# Reviewing a minibinder against a SpoVG family protein

The starting design is a 92-residue helical minibinder that rests its first two helices against a SpoVG family protein from Ezakiella.

Target sequence: MEITSVNVRLMENTGKLKAVCKVVMDDELAIHELKIIEGIHGLFIAMPSRQVKDEYFDIVHPVTNTMRKKMEEAIFKAYEAELARVD

Starting design: DAALVERFRSMMDGLARALLDKYYDDPELDRPVRNFVNFYANDVLLTSDEEVARRLSGGNRDRLFAKIASLFGDQKVLLAEFTREKNAFLAQ

A model of the two together, with the target as the first chain:
Amino acid sequence: MEITSVNVRLMENTGKLKAVCKVVMDDELAIHELKIIEGIHGLFIAMPSRQVKDEYFDIVHPVTNTMRKKMEEAIFKAYEAELARVD
Amino acid sequence: DAALVERFRSMMDGLARALLDKYYDDPELDRPVRNFVNFYANDVLLTSDEEVARRLSGGNRDRLFAKIASLFGDQKVLLAEFTREKNAFLAQ
Repeated sequence: MEITSVNVRLMENTGKLKAVCKVVMDDELAIHELKIIEGIHGLFIAMPSRQVKDEYFDIVHPVTNTMRKKMEEAIFKAYEAELARVD
Repeated sequence: DAALVERFRSMMDGLARALLDKYYDDPELDRPVRNFVNFYANDVLLTSDEEVARRLSGGNRDRLFAKIASLFGDQKVLLAEFTREKNAFLAQ
């Protein structure tokens, strides 16, 4: 499964939420509401989730660590490109 | 205070990254790890310094750590990892 596009929307504030993004897989499936968050040891990607009874459940998530890392790499690359474009 | 919040967020960040690296592909442990990661993202990173500091103060701290432990259910491997990091945080 291939990441075929990443669209990044930068947040305008100085908070820890840096961007929200959309990922398209194999030009066939769009995933919305991935969040790029400033963590202590670098950027952190949060998958779309919802809260039920004080717990969060993923709506969409990679099933393997290989796919998780592949998504992170594509998203971080797109985030850096978007920062450079608007700088 | 800001230093305490930063130390706590650093402990949670290190734990989240370590648990993902070690256990993401483990079908018994993957969901508790994702629950913890979602808590970290939403209740620690995307929450204000003031609110995190409040949860770390007084009697609230015990409740916070009990809540975090609950995300791991009865998974002893994950609870042991968390307890080690918690104890290191509290020793400072």

Helix 1 lies along the target's Ile40–His41 loop, and the binder loop that follows meets target Pro62 through Arg68. Helix 2 crosses the target strands bearing Ile37, Phe44, Tyr56 and Asp58. All structures and outcomes here are computed and would need testing by experiment.

## Aspartate 13 to leucine

Changing aspartate 13 to leucine is predicted to diminish binding sharply. In helix 1, Asp13 rests against target Ile40 and His41 and hydrogen-bonds to the His41 backbone. Leucine's side chain cannot make that bond and only grazes the target, which probably explains the drop.

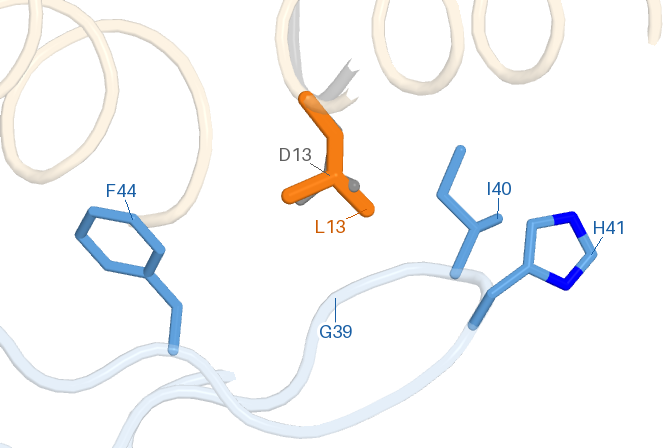
Aspartate 13 (gray) to leucine (orange), with target Ile40, His41 and Phe44 in blue. Here and below, any dashes link polar atoms that lie close in one sampled model; a bond that most other predictions lack is treated as absent in the text.

## Leucine 46 to threonine

With leucine 46 changed to threonine, the candidate ranks level with the start and is not kept. Helix 2 gives up packing against target Leu17 and Ile37 at this position, so that contact appears dispensable.

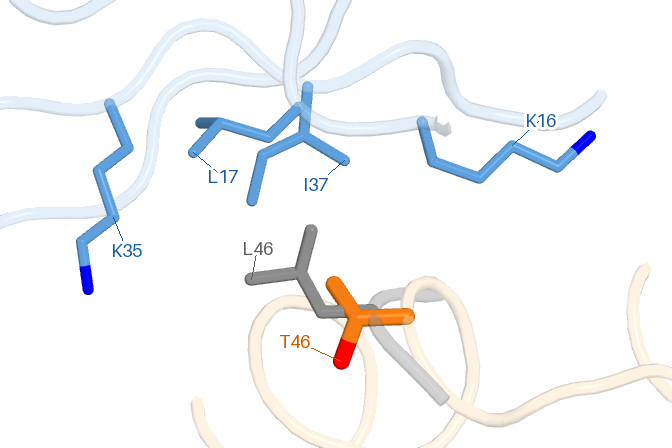
Leucine 46 to threonine, near target Leu17 and Ile37.

## Aspartate 30 to serine

The edit of aspartate 30 to serine outperforms the start in silico and becomes the running best. Neither side chain keeps contact with the target. Elsewhere, binder Arg34 gains packing against target Asp58, and binder Lys67 against target Glu55. Removing a negative charge may ease the approach to these acidic residues.

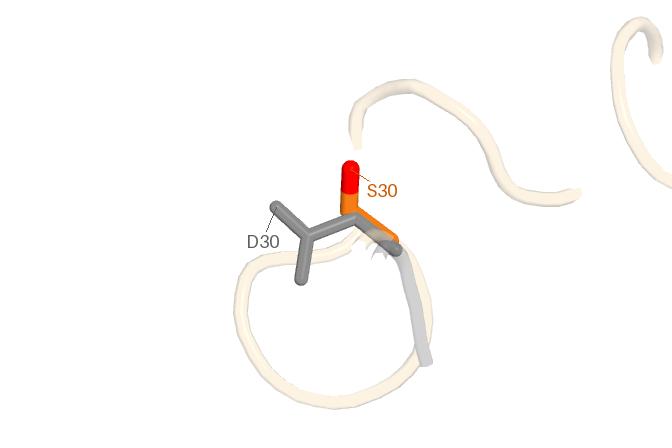
Aspartate 30 to serine, with no target residue close enough to draw.

## Glycine 14 to alanine

Changing glycine 14 to alanine leaves the ranking essentially unchanged, and glycine stays. Both residues only brush target His41.

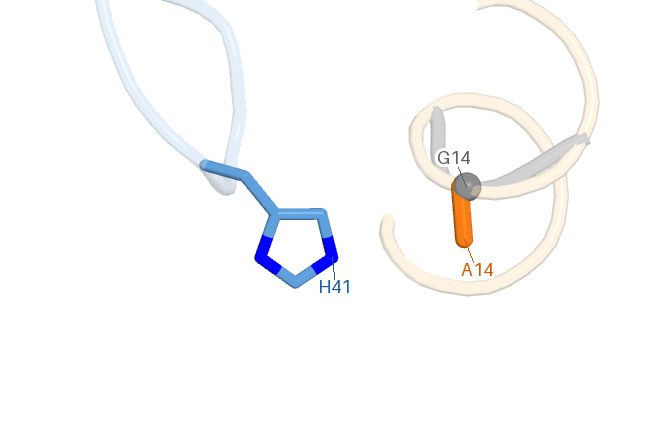
Glycine 14 to alanine, beside target His41.

## Alanine 41 to phenylalanine

Alanine 41 to phenylalanine is predicted to boost binding and is carried forward. From helix 2, alanine scarcely reaches target Ile37, Phe44 and Ala46, whereas the aromatic ring packs against them all. Filling this hydrophobic patch likely outweighs the losses, which include binder Val37's contact with target Phe44.

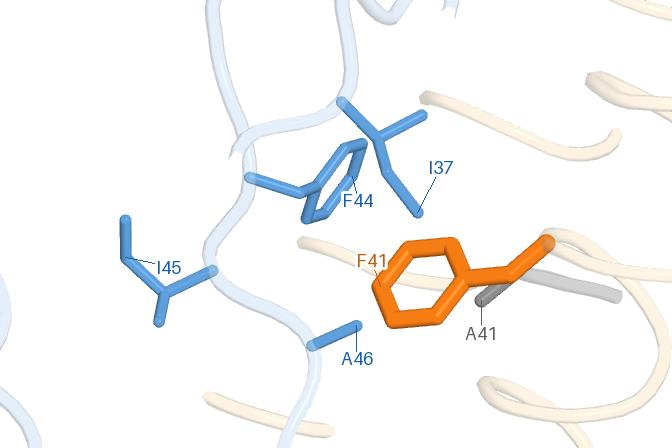
Alanine 41 to phenylalanine, with target Ile37, Phe44 and Ala46.

## Aspartate 1 to glycine

Aspartate 1 to glycine roughly ties with the running best and is set aside. The binder's N-terminal residue makes no lasting target contact in either form.

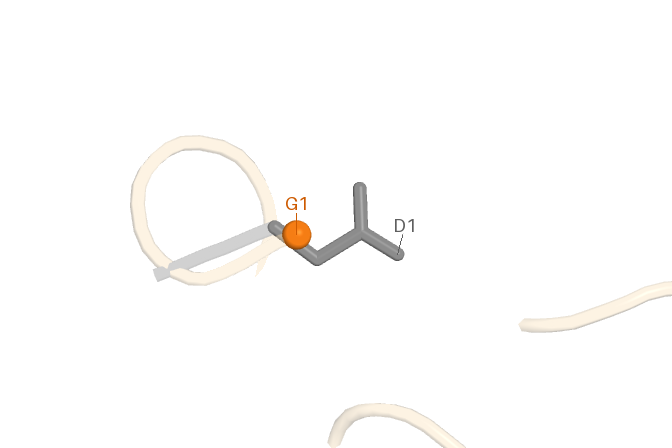
Aspartate 1 to glycine, with no target residue nearby.

## Aspartate 13 to proline

Changing aspartate 13 to proline gives a far inferior candidate by the score. Proline still touches target His41 and Phe44 but loses the hydrogen bonds to the Ile40 and His41 backbone, and binder Ser10 loses its bond to His41. Proline may also distort helix 1.

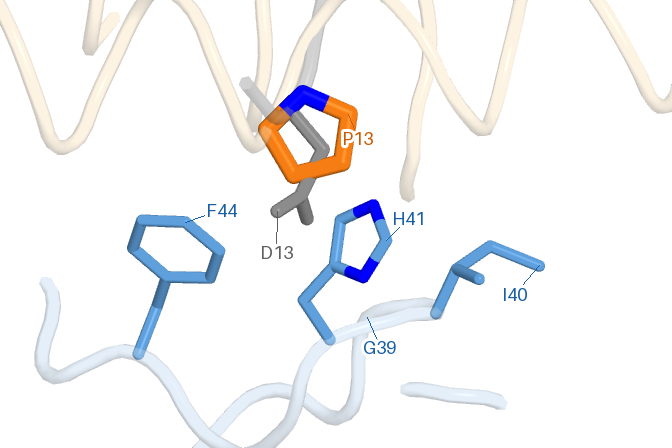
Aspartate 13 to proline, with target Ile40, His41 and Phe44.

## Serine 10 to leucine

Serine 10 to leucine makes little predicted difference and is not adopted. A hydrogen bond to target His41 gives way to packing against Ile40 and His41, apparently an even trade.

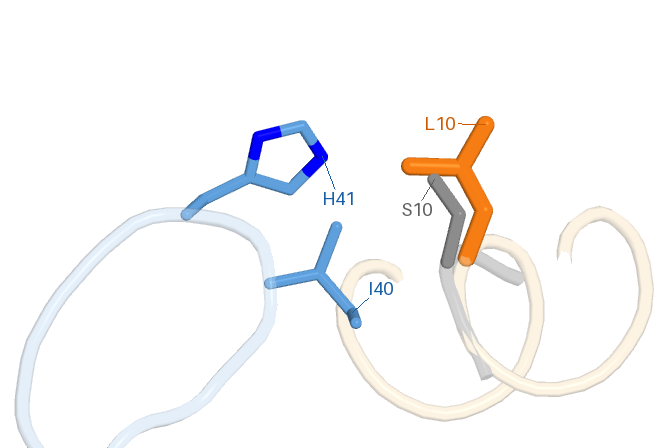
Serine 10 to leucine, beside target Ile40 and His41.

## Arginine 17 to lysine, leucine 20 to phenylalanine, aspartate 21 to asparagine

Together, arginine 17 to lysine, leucine 20 to phenylalanine and aspartate 21 to asparagine rank lower than the running best. Lysine bonds to the target backbone at His41 instead of Gly42, and phenylalanine meets target Arg68 as leucine does. Neutral asparagine forfeits the salt bridges to target Arg68 and Lys69. That is a plausible cost, though no edit is tested alone.

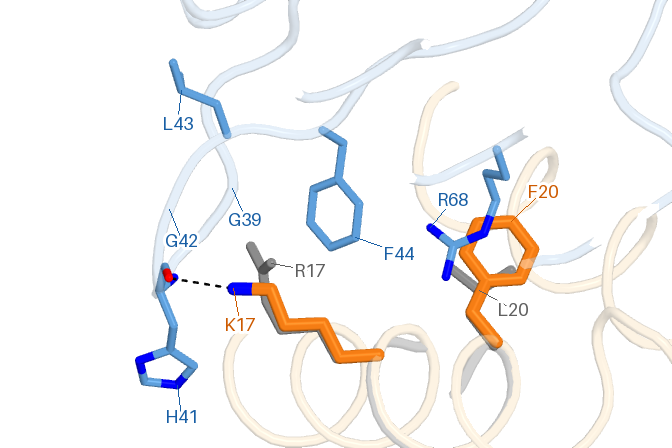
Arginine 17 to lysine and leucine 20 to phenylalanine, with target His41, Gly42, Phe44 and Arg68.

## Aspartate 25 to asparagine

Aspartate 25 to asparagine is neutral by the score and is not retained. Both versions of this loop residue contact target Asn65 and bond to its backbone, suggesting that the charge is unnecessary.

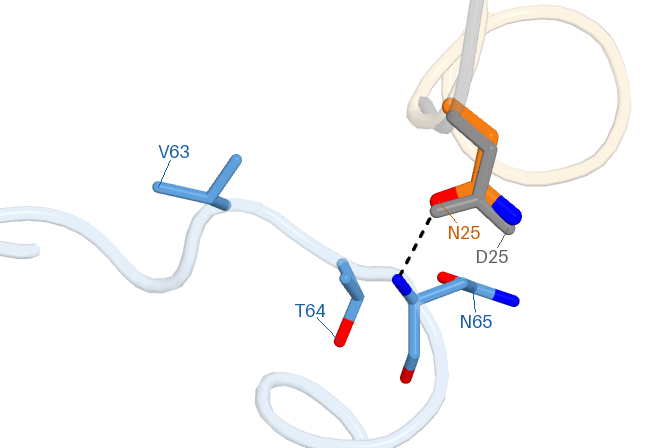
Aspartate 25 to asparagine, near target Thr64 and Asn65.

## Glutamate 6 to leucine, arginine 9 to lysine, aspartate 25 to glutamate

Combining glutamate 6 to leucine, arginine 9 to lysine and aspartate 25 to glutamate ranks higher, giving a new running best. Position 6 only skims target Ile40 either way. Lysine keeps the Ile40 contact without arginine's close approach to target Lys16, perhaps easing repulsion. The longer glutamate holds the bond to target Asn65 and also reaches Thr64. Binder Arg31 gains a salt bridge to target Glu55 and a bond to the Tyr56 backbone. The credit belongs to the edits as a group.

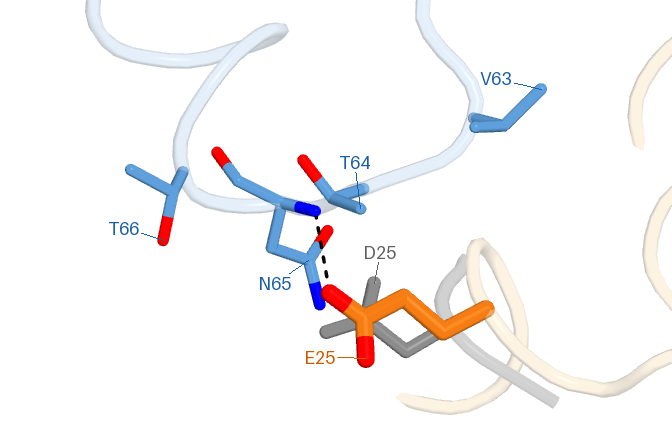
Aspartate 25 to glutamate, with target Thr64 and Asn65.

## Aspartate 13 to threonine, phenylalanine 39 to isoleucine, asparagine 42 to methionine

The candidate with aspartate 13 to threonine, phenylalanine 39 to isoleucine and asparagine 42 to methionine underperforms heavily in silico. Positions 39 and 42 still lie against target Tyr56. Threonine keeps only target Phe44, losing Ile40 and His41, and binder Arg17 loses its bond to target Gly42. Position 13 is the likeliest cause, although the other edits may contribute.

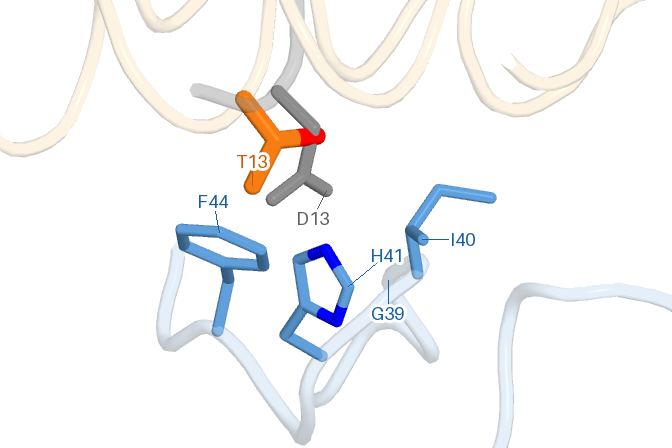
Aspartate 13 to threonine, with target Ile40, His41 and Phe44.

## Leucine 45 to isoleucine

Leucine 45 to isoleucine ranks about even, so leucine remains. Packing shifts from target Ile37 to Lys16 and Ile40 while Gly39 stays covered, apparently a comparable fit.

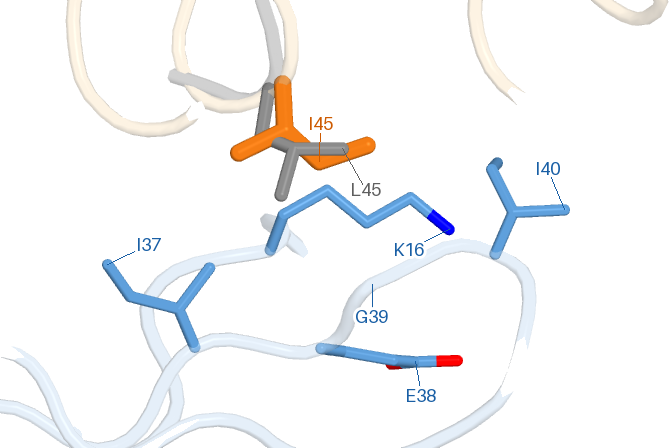
Leucine 45 to isoleucine, among target Lys16, Ile37, Gly39 and Ile40.

## Phenylalanine 39 to glycine

Predicted binding holds steady when phenylalanine 39 changes to glycine, and the running best stands. This position's contact with target Tyr56 nearly vanishes, suggesting that the ring adds little.

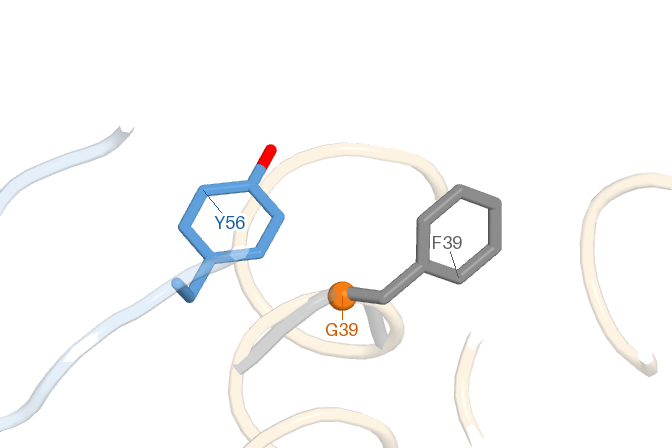
Phenylalanine 39 to glycine, beside target Tyr56.

## Aspartate 13 to tyrosine, tyrosine 24 to isoleucine, arginine 31 to tyrosine

Aspartate 13 to tyrosine, tyrosine 24 to isoleucine and arginine 31 to tyrosine together rank far lower. Position 13 loses its bond to the target's Ile40 backbone, and position 24 its bond to the Pro62 backbone. At position 31, the salt bridge with target Glu55 becomes a hydrogen bond. Much of the packing survives, which points to the polar losses without separating their effects.

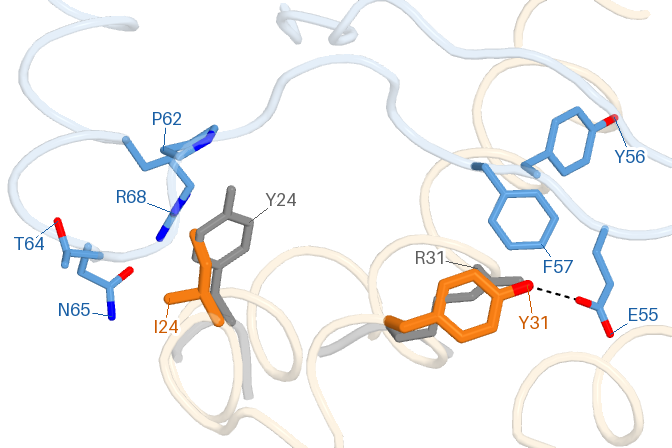
Tyrosine 24 to isoleucine and arginine 31 to tyrosine, with target Glu55, Phe57, Pro62 and Asn65.

## Arginine 34 to asparagine

Arginine 34 to asparagine is inferior by the score. The shorter, neutral side chain replaces a salt bridge to target Asp58 with a hydrogen bond and no longer reaches His61. Binder Tyr24 also loses its bond to target Pro62. Charge and reach both seem useful here.

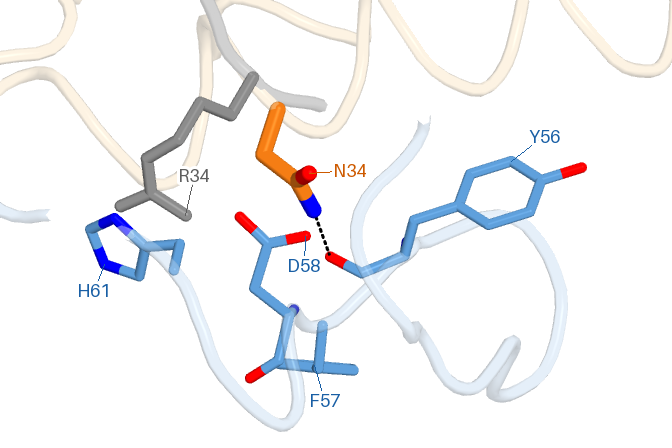
Arginine 34 to asparagine, with target Asp58 and His61.

## The combined edits

The best design overall carries glutamate 6 to leucine, arginine 9 to lysine, aspartate 25 to glutamate, aspartate 30 to serine and alanine 41 to phenylalanine. It ranks far above the start, with a confidently predicted interface.

Final design: DAALVLRFKSMMDGLARALLDKYYEDPELSRPVRNFVNFYFNDVLLTSDEEVARRLSGGNRDRLFAKIASLFGDQKVLLAEFTREKNAFLAQ

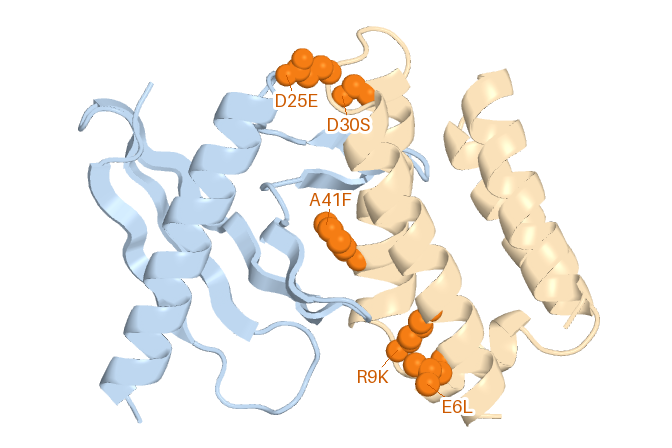
The final complex, with the target pale blue, the binder pale orange and the edited side chains as orange spheres.

## What this target wants

The predictions favor hydrophobic packing flanked by polar anchors. Binder position 41 prefers a large nonpolar ring over target Ile37, Phe44 and Ala46. Binder Asp13 appears to anchor the target's Ile40–His41 loop, since every candidate replacing it falls sharply, and binder Arg34 supplies a long, positive partner for target Asp58. Serine is favored over aspartate at binder position 30, probably indirectly.

Grouped edits give weaker support for keeping binder Arg17, Asp21, Tyr24 and Arg31, and for using Leu6, Lys9 and Glu25 together. Binder positions 1, 10, 14, 39, 45 and 46 tolerate the substitutions tried. Above all, the predictions argue against giving up the anchors' backbone hydrogen bonds and salt bridges, even where packing survives.